# A nanobody against a DUF6916 family protein

A glutamate on one strand of the target, a DUF6916 family protein from Oceanospirillales, met three side chains of the starting nanobody at once. The structures and binding effects described here all came from computation, not experiment.

Target sequence: MDNLDKNLFTEIINQAVSVDLPDGSGAAELVITEVESCSLNGDEWESFCVCLQGEDNCHLPQGTYQVSHAIFGTQDIFLSPKSPTDYEIIINRKKA

Starting nanobody: EVQLVESGGGLVQAGGSLRLSCVASGITIGGFAYAWYRQPPGNERDWVATITHIRTYYADSVKGRFTVSRDNAKNTLYLQMNSLEPEDTATYYCWDFFHQIWGQGTLVTVSS

A model of the two together, with the target as the first chain:
């Protein structure tokens, strides 16, 4: 669960992650385009935003999805749309 | 029973400003992502701006002129439109990304 750190996502910028469709019909591919730190990275917590881009006809509702990539396996991740085809993931994690 | 109702549209001269409202009922807007879209006469509906839990995003054509915000106490989303241009003429709709519902729309006409 907590192996989803900022460096892991930074390593896979420009690679696709697979997002299982809720109806079980298959998966969508979202490409990681950017990883940004959030402003409050003080004490024991860090926050970062992973930006993703889908195909022109990809219109996923906001919600939690099974997201897969070889580097992190399959994880349940909350996706929020930014625009018609772009998405964000906000990760809040405790620092080591 | 979830509804989105837009208001605040009207006729405004180029260079002017207008604030649109989108009132949600049957749900609380906190925590969900919402967008404004617009449909120019005779054209398809275009994305304008999105507000997520803590971030906002804008189409290039409105960046710097439009500001999206929310007031959770009034269960209302806003679109502040400044420096309006005739090309901003459209029916403006709000959209709930989680429940996947549209509002009814409010017409904005920008005269030259």
């Amino acid at each position: 669960m907590d192996n989803l750190d900022k460096n892991l996502f930074t390593e896979i910028i420009n690679q696709a992650v697979s997002v299982d469709l809720p109806d079980g019909s298959g998966a969508a591919e979202l490409v990681i385009t950017e990883v940004e730190s959030c402003s409050l990275n003080g004490d024991e917590w860090e926050s970062f935003c992973v930006c993703l881009q889908g195909e022109d006809n990809c219109h996923l509702p906001q919600g939690t999805y099974q997201v897969s990539h070889a580097i992190f396996g399959t994880q349940d991740i909350f996706l929020s749309p930014k625009s018609p085809t772009d998405y964000e993931i906000i990760i809040n994690r405790k620092k080591a | 029973e979830v509804q989105l109702v837009e208001s605040g549209g009207g006729l405004v001269q180029a260079g002017g400003s207008l604030r649109l409202s989108c009132v949600a009922s049957g749900i609380t807007i906190g925590g969900f992502a919402y967008a404004w879209y617009r449909q120019p006469p005779g054209n398809e509906r275009d994305w304008v701006a999105t507000i997520t839990h803590i971030r906002t995003y804008y189409a290039d054509s409105v960046k710097g002129r439009f500001t999206v915000s929310r007031d959770n106490a009034k269960n209302t989303l806003y679109l502040q439109m400044n420096s309006l241009e005739p090309e901003d003429t459209a029916t403006y709709y709000c959209w709930d990304f989680f429940h996947q519902i549209w509002g009814q729309g409010t017409l904005v006409t920008v005269s030259s």

Numbering is sequential along each chain, not by an antibody scheme. That glutamate, Glu88, faced the binder's CDR2 residues Thr52, Arg55 and Tyr57, while CDR1 and CDR3 met the target's Gln62. Each step made two swaps in the nanobody and was compared with the best design so far, initially the starting sequence.

## The CDR2 and CDR3 contacts

Glutamate in place of Tyr57, with leucine in place of Phe98, was predicted to bind far worse. Tyr57 had lain against the target's Lys82 and hydrogen-bonded to Glu88, while Phe98 had rested on its Gln62. The variant could not be docked reliably, though a new negative charge beside Glu88 was a plausible liability.

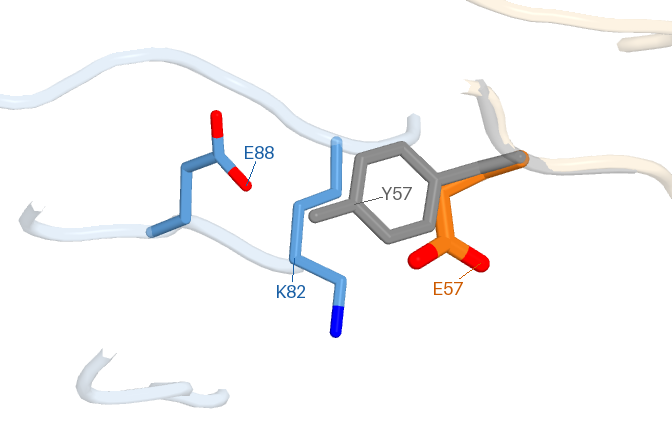
Glutamate at 57, overlaid on the earlier pose near Lys82 and Glu88, with the old side chain gray, the new one orange and target residues blue. In every panel, a dashed line is a polar contact in that particular model; only those that persist from model to model count as bonds in the text.

With valine in place of Phe97 and arginine in place of Phe98, predicted binding deteriorated. Phe97 had packed against the target's Pro81 and shared a backbone hydrogen bond with Gln62. No dependable pose emerged, perhaps because both CDR3 rings were gone.

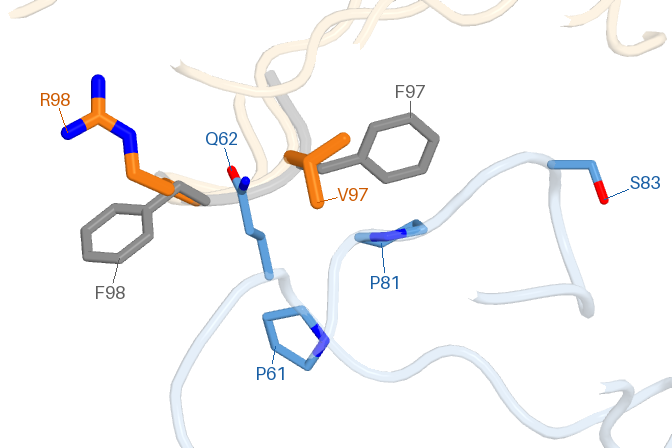
Valine at 97 and arginine at 98, overlaid on the earlier pose near the target's Gln62 and Pro81.

The variant with alanine in place of Gly30 and asparagine in place of Thr52 was predicted to bind worse. Position 30 made no lasting contact either way. Asn52 kept threonine's hydrogen bond to the target's Glu88 but lost the packing against it, a possible cost.

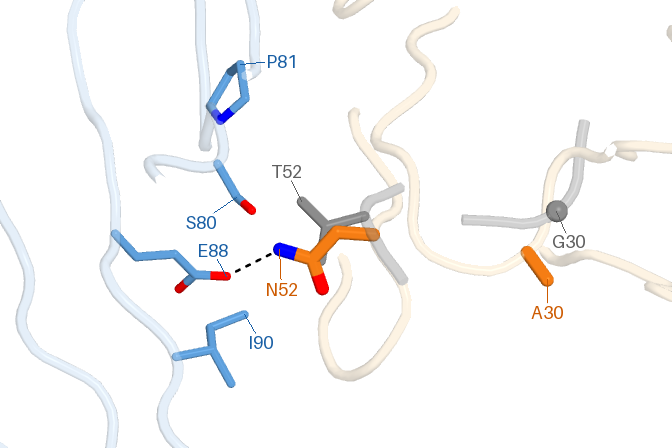
Asparagine at 52 and alanine at 30, with the target's Ser80 and Glu88.

Serine in place of Thr52, with glutamine in place of Phe97, gave much weaker computed binding. Serine retained a hydroxyl that could have served the target's Glu88, but glutamine offered no ring for Pro81. The binder's placement became uncertain, so neither idea could be checked.

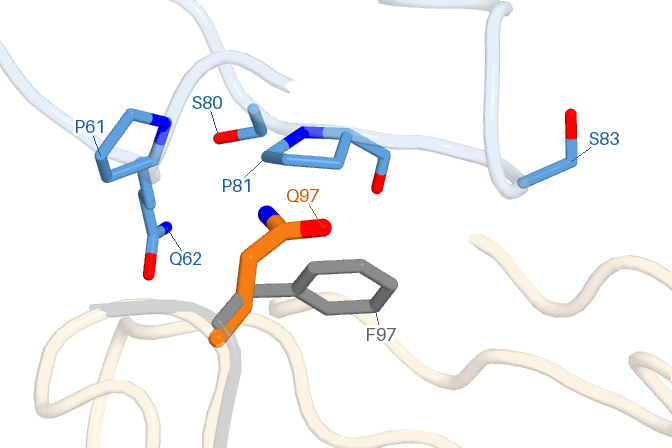
Glutamine at 97, overlaid on the earlier pose near the target's Gln62 and Pro81.

With tyrosine in place of Thr50 and lysine in place of Tyr57, predicted binding fell sharply. Thr50 had nestled against the target's Lys82 and hydrogen-bonded to its backbone. Crowding at 50 or repulsion between the lysines might explain why no convincing pose remained.

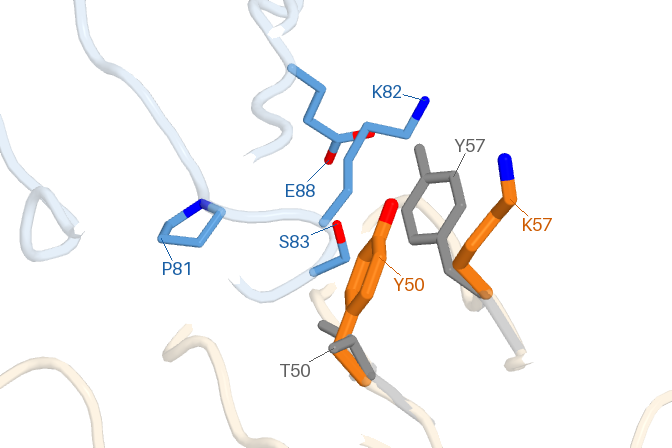
Tyrosine at 50 and lysine at 57, overlaid on the earlier pose near the target's Lys82 and Glu88.

Leucine in place of Thr52, with valine in place of Phe97, was expected to bind far worse. Leucine could not hydrogen-bond to the target's Glu88 through its side chain, and valine had less reach toward Pro81. The pose was too uncertain to separate these effects.

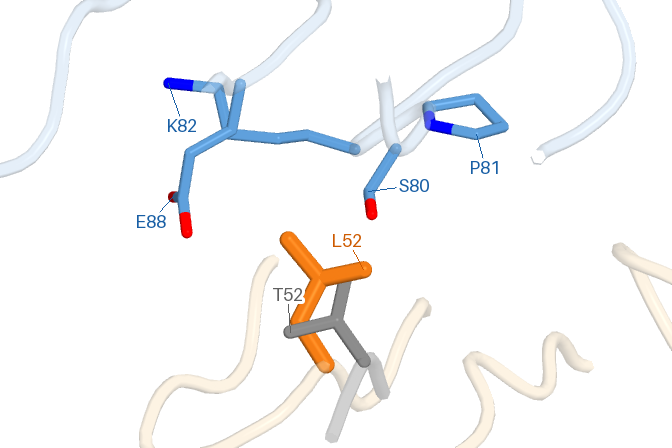
Leucine at 52, with the target's Ser80, Lys82 and Glu88.

For serine in place of Ala33 and threonine in place of Phe97, modelled binding deteriorated greatly, again without a trustworthy pose. Ala33 had bonded to the target's Gln62 through its backbone, which serine could also do, so suspicion fell more on the missing ring. The starting design still stood.

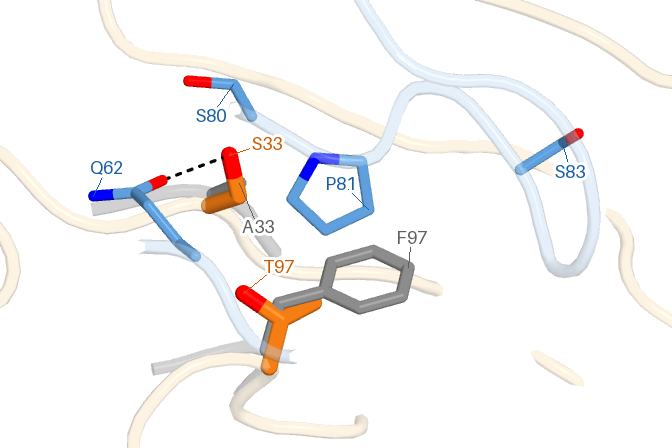
Threonine at 97 and serine at 33, with the target's Gln62 and Pro81.

## CDR1, CDR2 and the strands around Glu88

The variant with isoleucine in place of Phe32 and leucine in place of Thr52 was predicted to bind better, and became the best design so far. Position 32 only grazed the target's Gln62 before and after. Leu52 gave up the hydrogen bond to Glu88, merely brushing it and its neighbours. However, the binder's Gly31 gained a backbone hydrogen bond to Gln62, and Arg55 packed against Glu88. Leucine was therefore tolerable here, suggesting that its earlier partner, Val97, had done the damage.

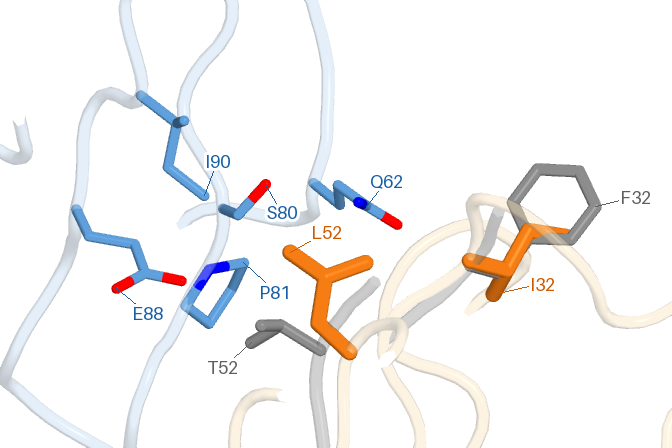
Leucine at 52 and isoleucine at 32, with the target's Gln62, Ser80, Glu88 and Ile90.

Phenylalanine in place of Tyr34, with asparagine in place of Leu52, gave tighter computed binding, and both were kept. Position 34 had no persistent target contact. Asn52 hydrogen-bonded to the target's Glu88 and Pro81 backbone, as suits an amide among polar groups. The binder's His53 engaged Phe78 and Ser80, and Ile54 met Glu88, while Arg55 lost its packing on Cys49 and Glu88. Since asparagine had earlier accompanied a decline, its value apparently depended on context.

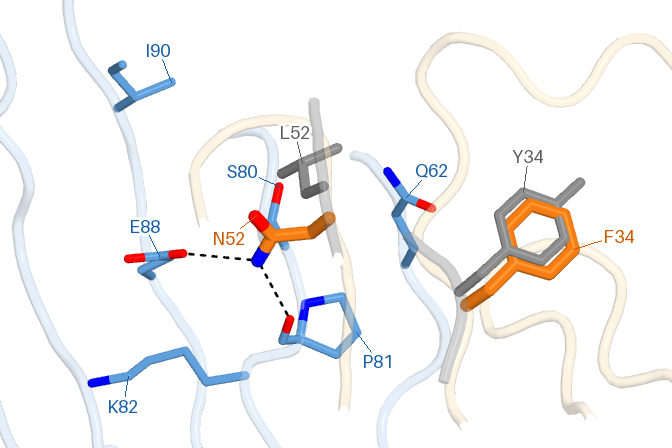
Asparagine at 52 and phenylalanine at 34, with the target's Ser80, Pro81 and Glu88.

With asparagine in place of Gly31 and glutamate in place of Ile54, predicted binding stayed about level, and neither was kept. Asn31 preserved the backbone bond to the target's Gln62, while Glu54 abandoned isoleucine's packing on Glu88 and Ile90. The binder's His53 lost its contacts, but Asn52 traded the Pro81 backbone for Ser80 and Arg55 reached Ile90, perhaps compensating.

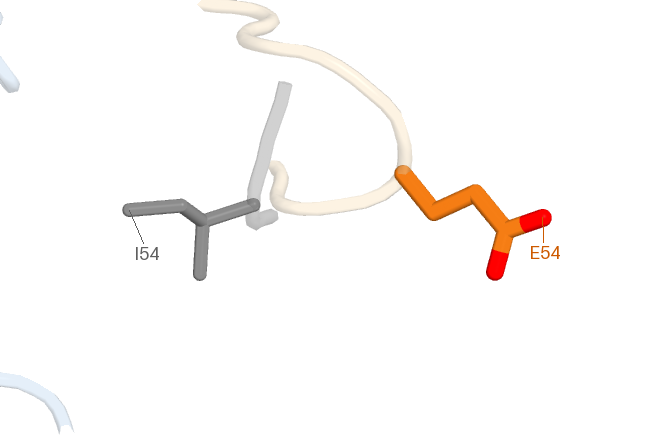
Glutamate at 54, with the old binder overlaid on the new pose and no target residue near enough to draw.

Serine in place of Gly31, with lysine in place of Arg55, was predicted to bind worse. Ser31 kept the backbone bond to the target's Gln62. Arginine had formed salt bridges with both Glu36 and Glu88, whereas lysine reached only Glu36, suggesting that the broad guanidinium group mattered. The binder also lost its His53 contacts and the bond from Asn52 to Pro81.

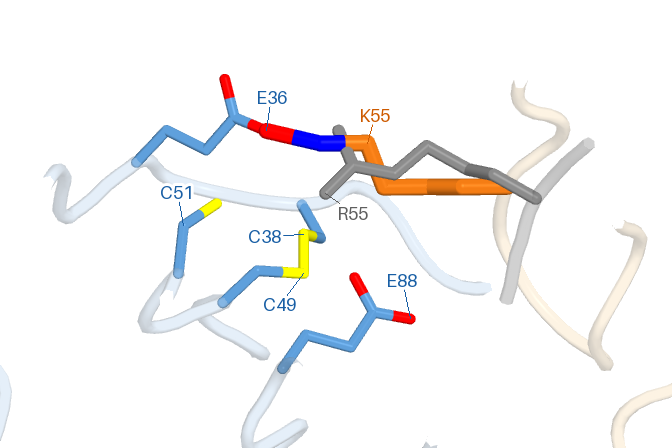
Lysine at 55, with the target's Glu36, Cys49 and Glu88.

## The Lys82 loop and its surroundings

For leucine in place of Ala33 and isoleucine in place of Thr50, predicted binding deteriorated severely. Isoleucine lacked threonine's hydroxyl for the target's Lys82 backbone, and leucine may have crowded the approach to Gln62. With no reliable pose, either could have been responsible.

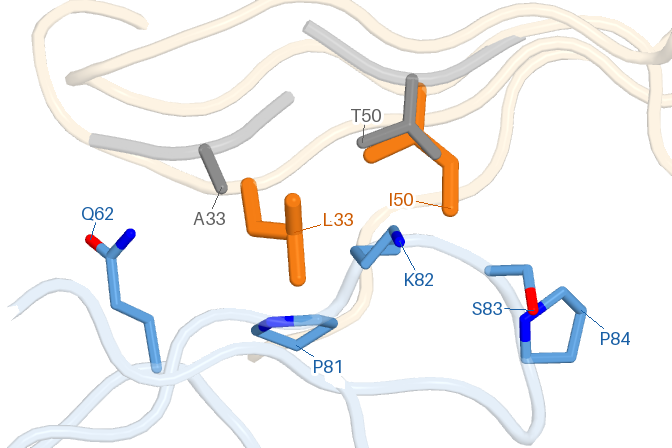
Isoleucine at 50 and leucine at 33, with the target's Gln62 and Lys82.

The variant with glutamate in place of Ile54 and serine in place of Tyr57 was predicted to bind better, and it was carried forward. Glu54 again left the target, and Ser57 only skimmed Lys82, surrendering tyrosine's packing and its hydrogen bond to Glu88. The binder's Asn52 switched from Pro81 to Ser80, and His53 disengaged. Arg55 regained Cys49 but approached the like-charged Lys82. These contacts did not readily explain the gain, although Glu54's earlier neutral showing, alongside Asn31, hinted that serine helped.

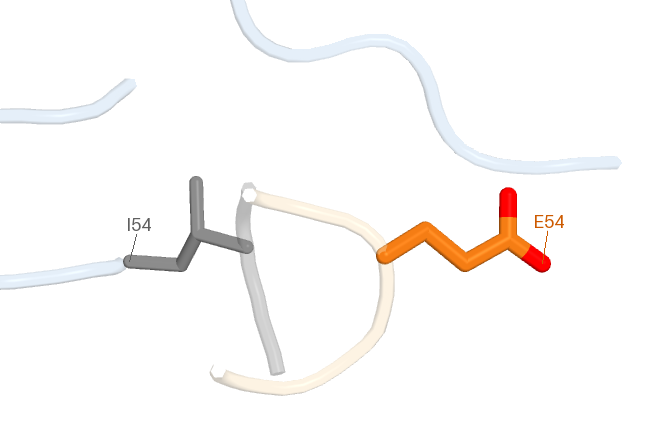
Glutamate at 54, with the old binder overlaid on the new pose and no target residue within drawing range.

Serine in place of Thr50, with glutamate in place of Phe97, gave far weaker computed binding and no credible pose. Serine kept the hydroxyl but lost a methyl that may have packed against the target's Lys82. Glutamate put a charge where a ring had covered Pro81.

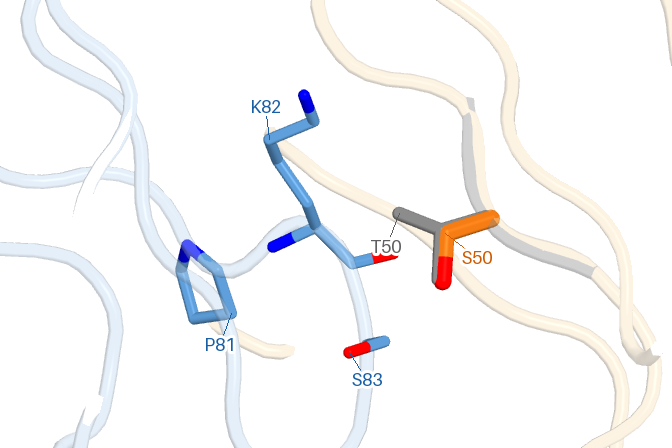
Serine at 50, overlaid on the earlier pose near the target's Pro81 and Lys82.

With glutamine in place of Ser57 and arginine in place of Phe97, predicted binding fell steeply, and the pose was unresolved. Serine had little contact to lose, so the likelier cause was losing the ring against the target's Pro81.

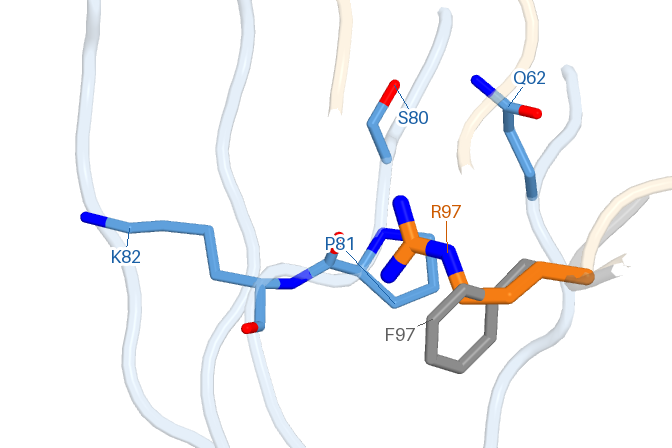
Arginine at 97, overlaid on the earlier pose near the target's Gln62 and Pro81.

Lysine in place of Ser57, with glutamine in place of Phe97, was expected to bind far worse. Lysine risked repelling the target's Lys82, and glutamine was a polar substitute for the ring on Pro81. Without a settled pose, both explanations remained conjecture.

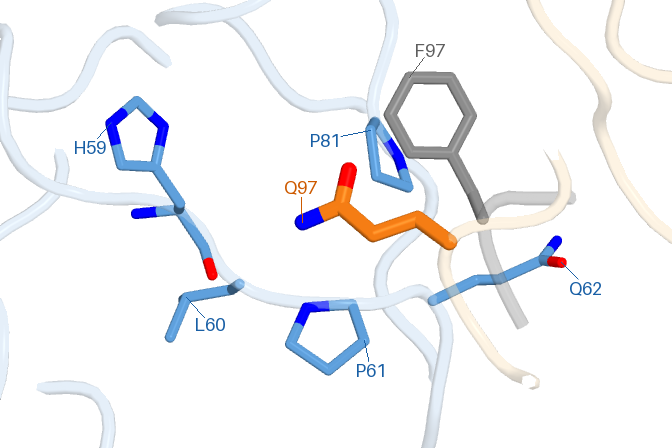
Glutamine at 97, overlaid on the earlier pose near the target's Pro61, Gln62 and Pro81.

## The whole interface

The best design overall carried Ile32, Phe34, Asn52, Glu54 and Ser57. It was predicted to bind far better than the starting nanobody, with a confidently modelled interface.

Final nanobody: EVQLVESGGGLVQAGGSLRLSCVASGITIGGIAFAWYRQPPGNERDWVATINHERTSYADSVKGRFTVSRDNAKNTLYLQMNSLEPEDTATYYCWDFFHQIWGQGTLVTVSS

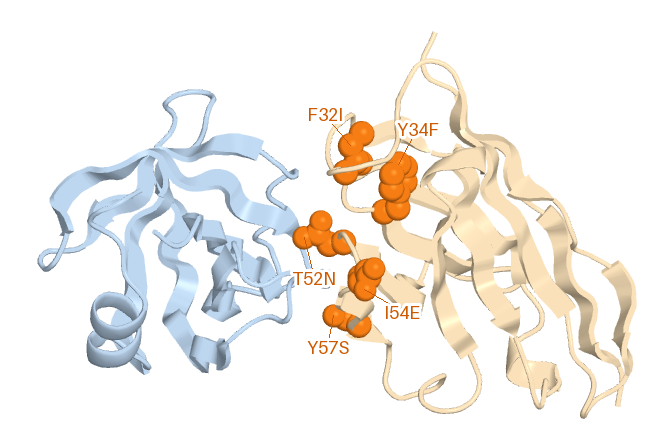
The final complex, with the target pale blue, the binder pale orange and side chains differing from the start as orange spheres.

The predictions favored a binder that held the target's Gln62 through backbone hydrogen bonds from positions 31, 33 and 97, with phenylalanine at 97 against Pro81. Every variant lacking that ring fared worse, although each carried a second swap. The binder's Phe98, Gln100 and Trp47 added packing on Gln62, Pro61 and the Ser83–Pro84 pair, respectively.

In CDR2, the predictions favored threonine at 50 for the target's Lys82 backbone, asparagine at 52 for Ser80 and Glu88 in the final context, and arginine at 55 to bridge Glu36 and Glu88. Positions 54 and 57 needed no large hydrophobic side chain. On this paired evidence, the swaps to avoid were replacing Phe97 or Thr50, exchanging Arg55 for lysine, and putting a charge at 57.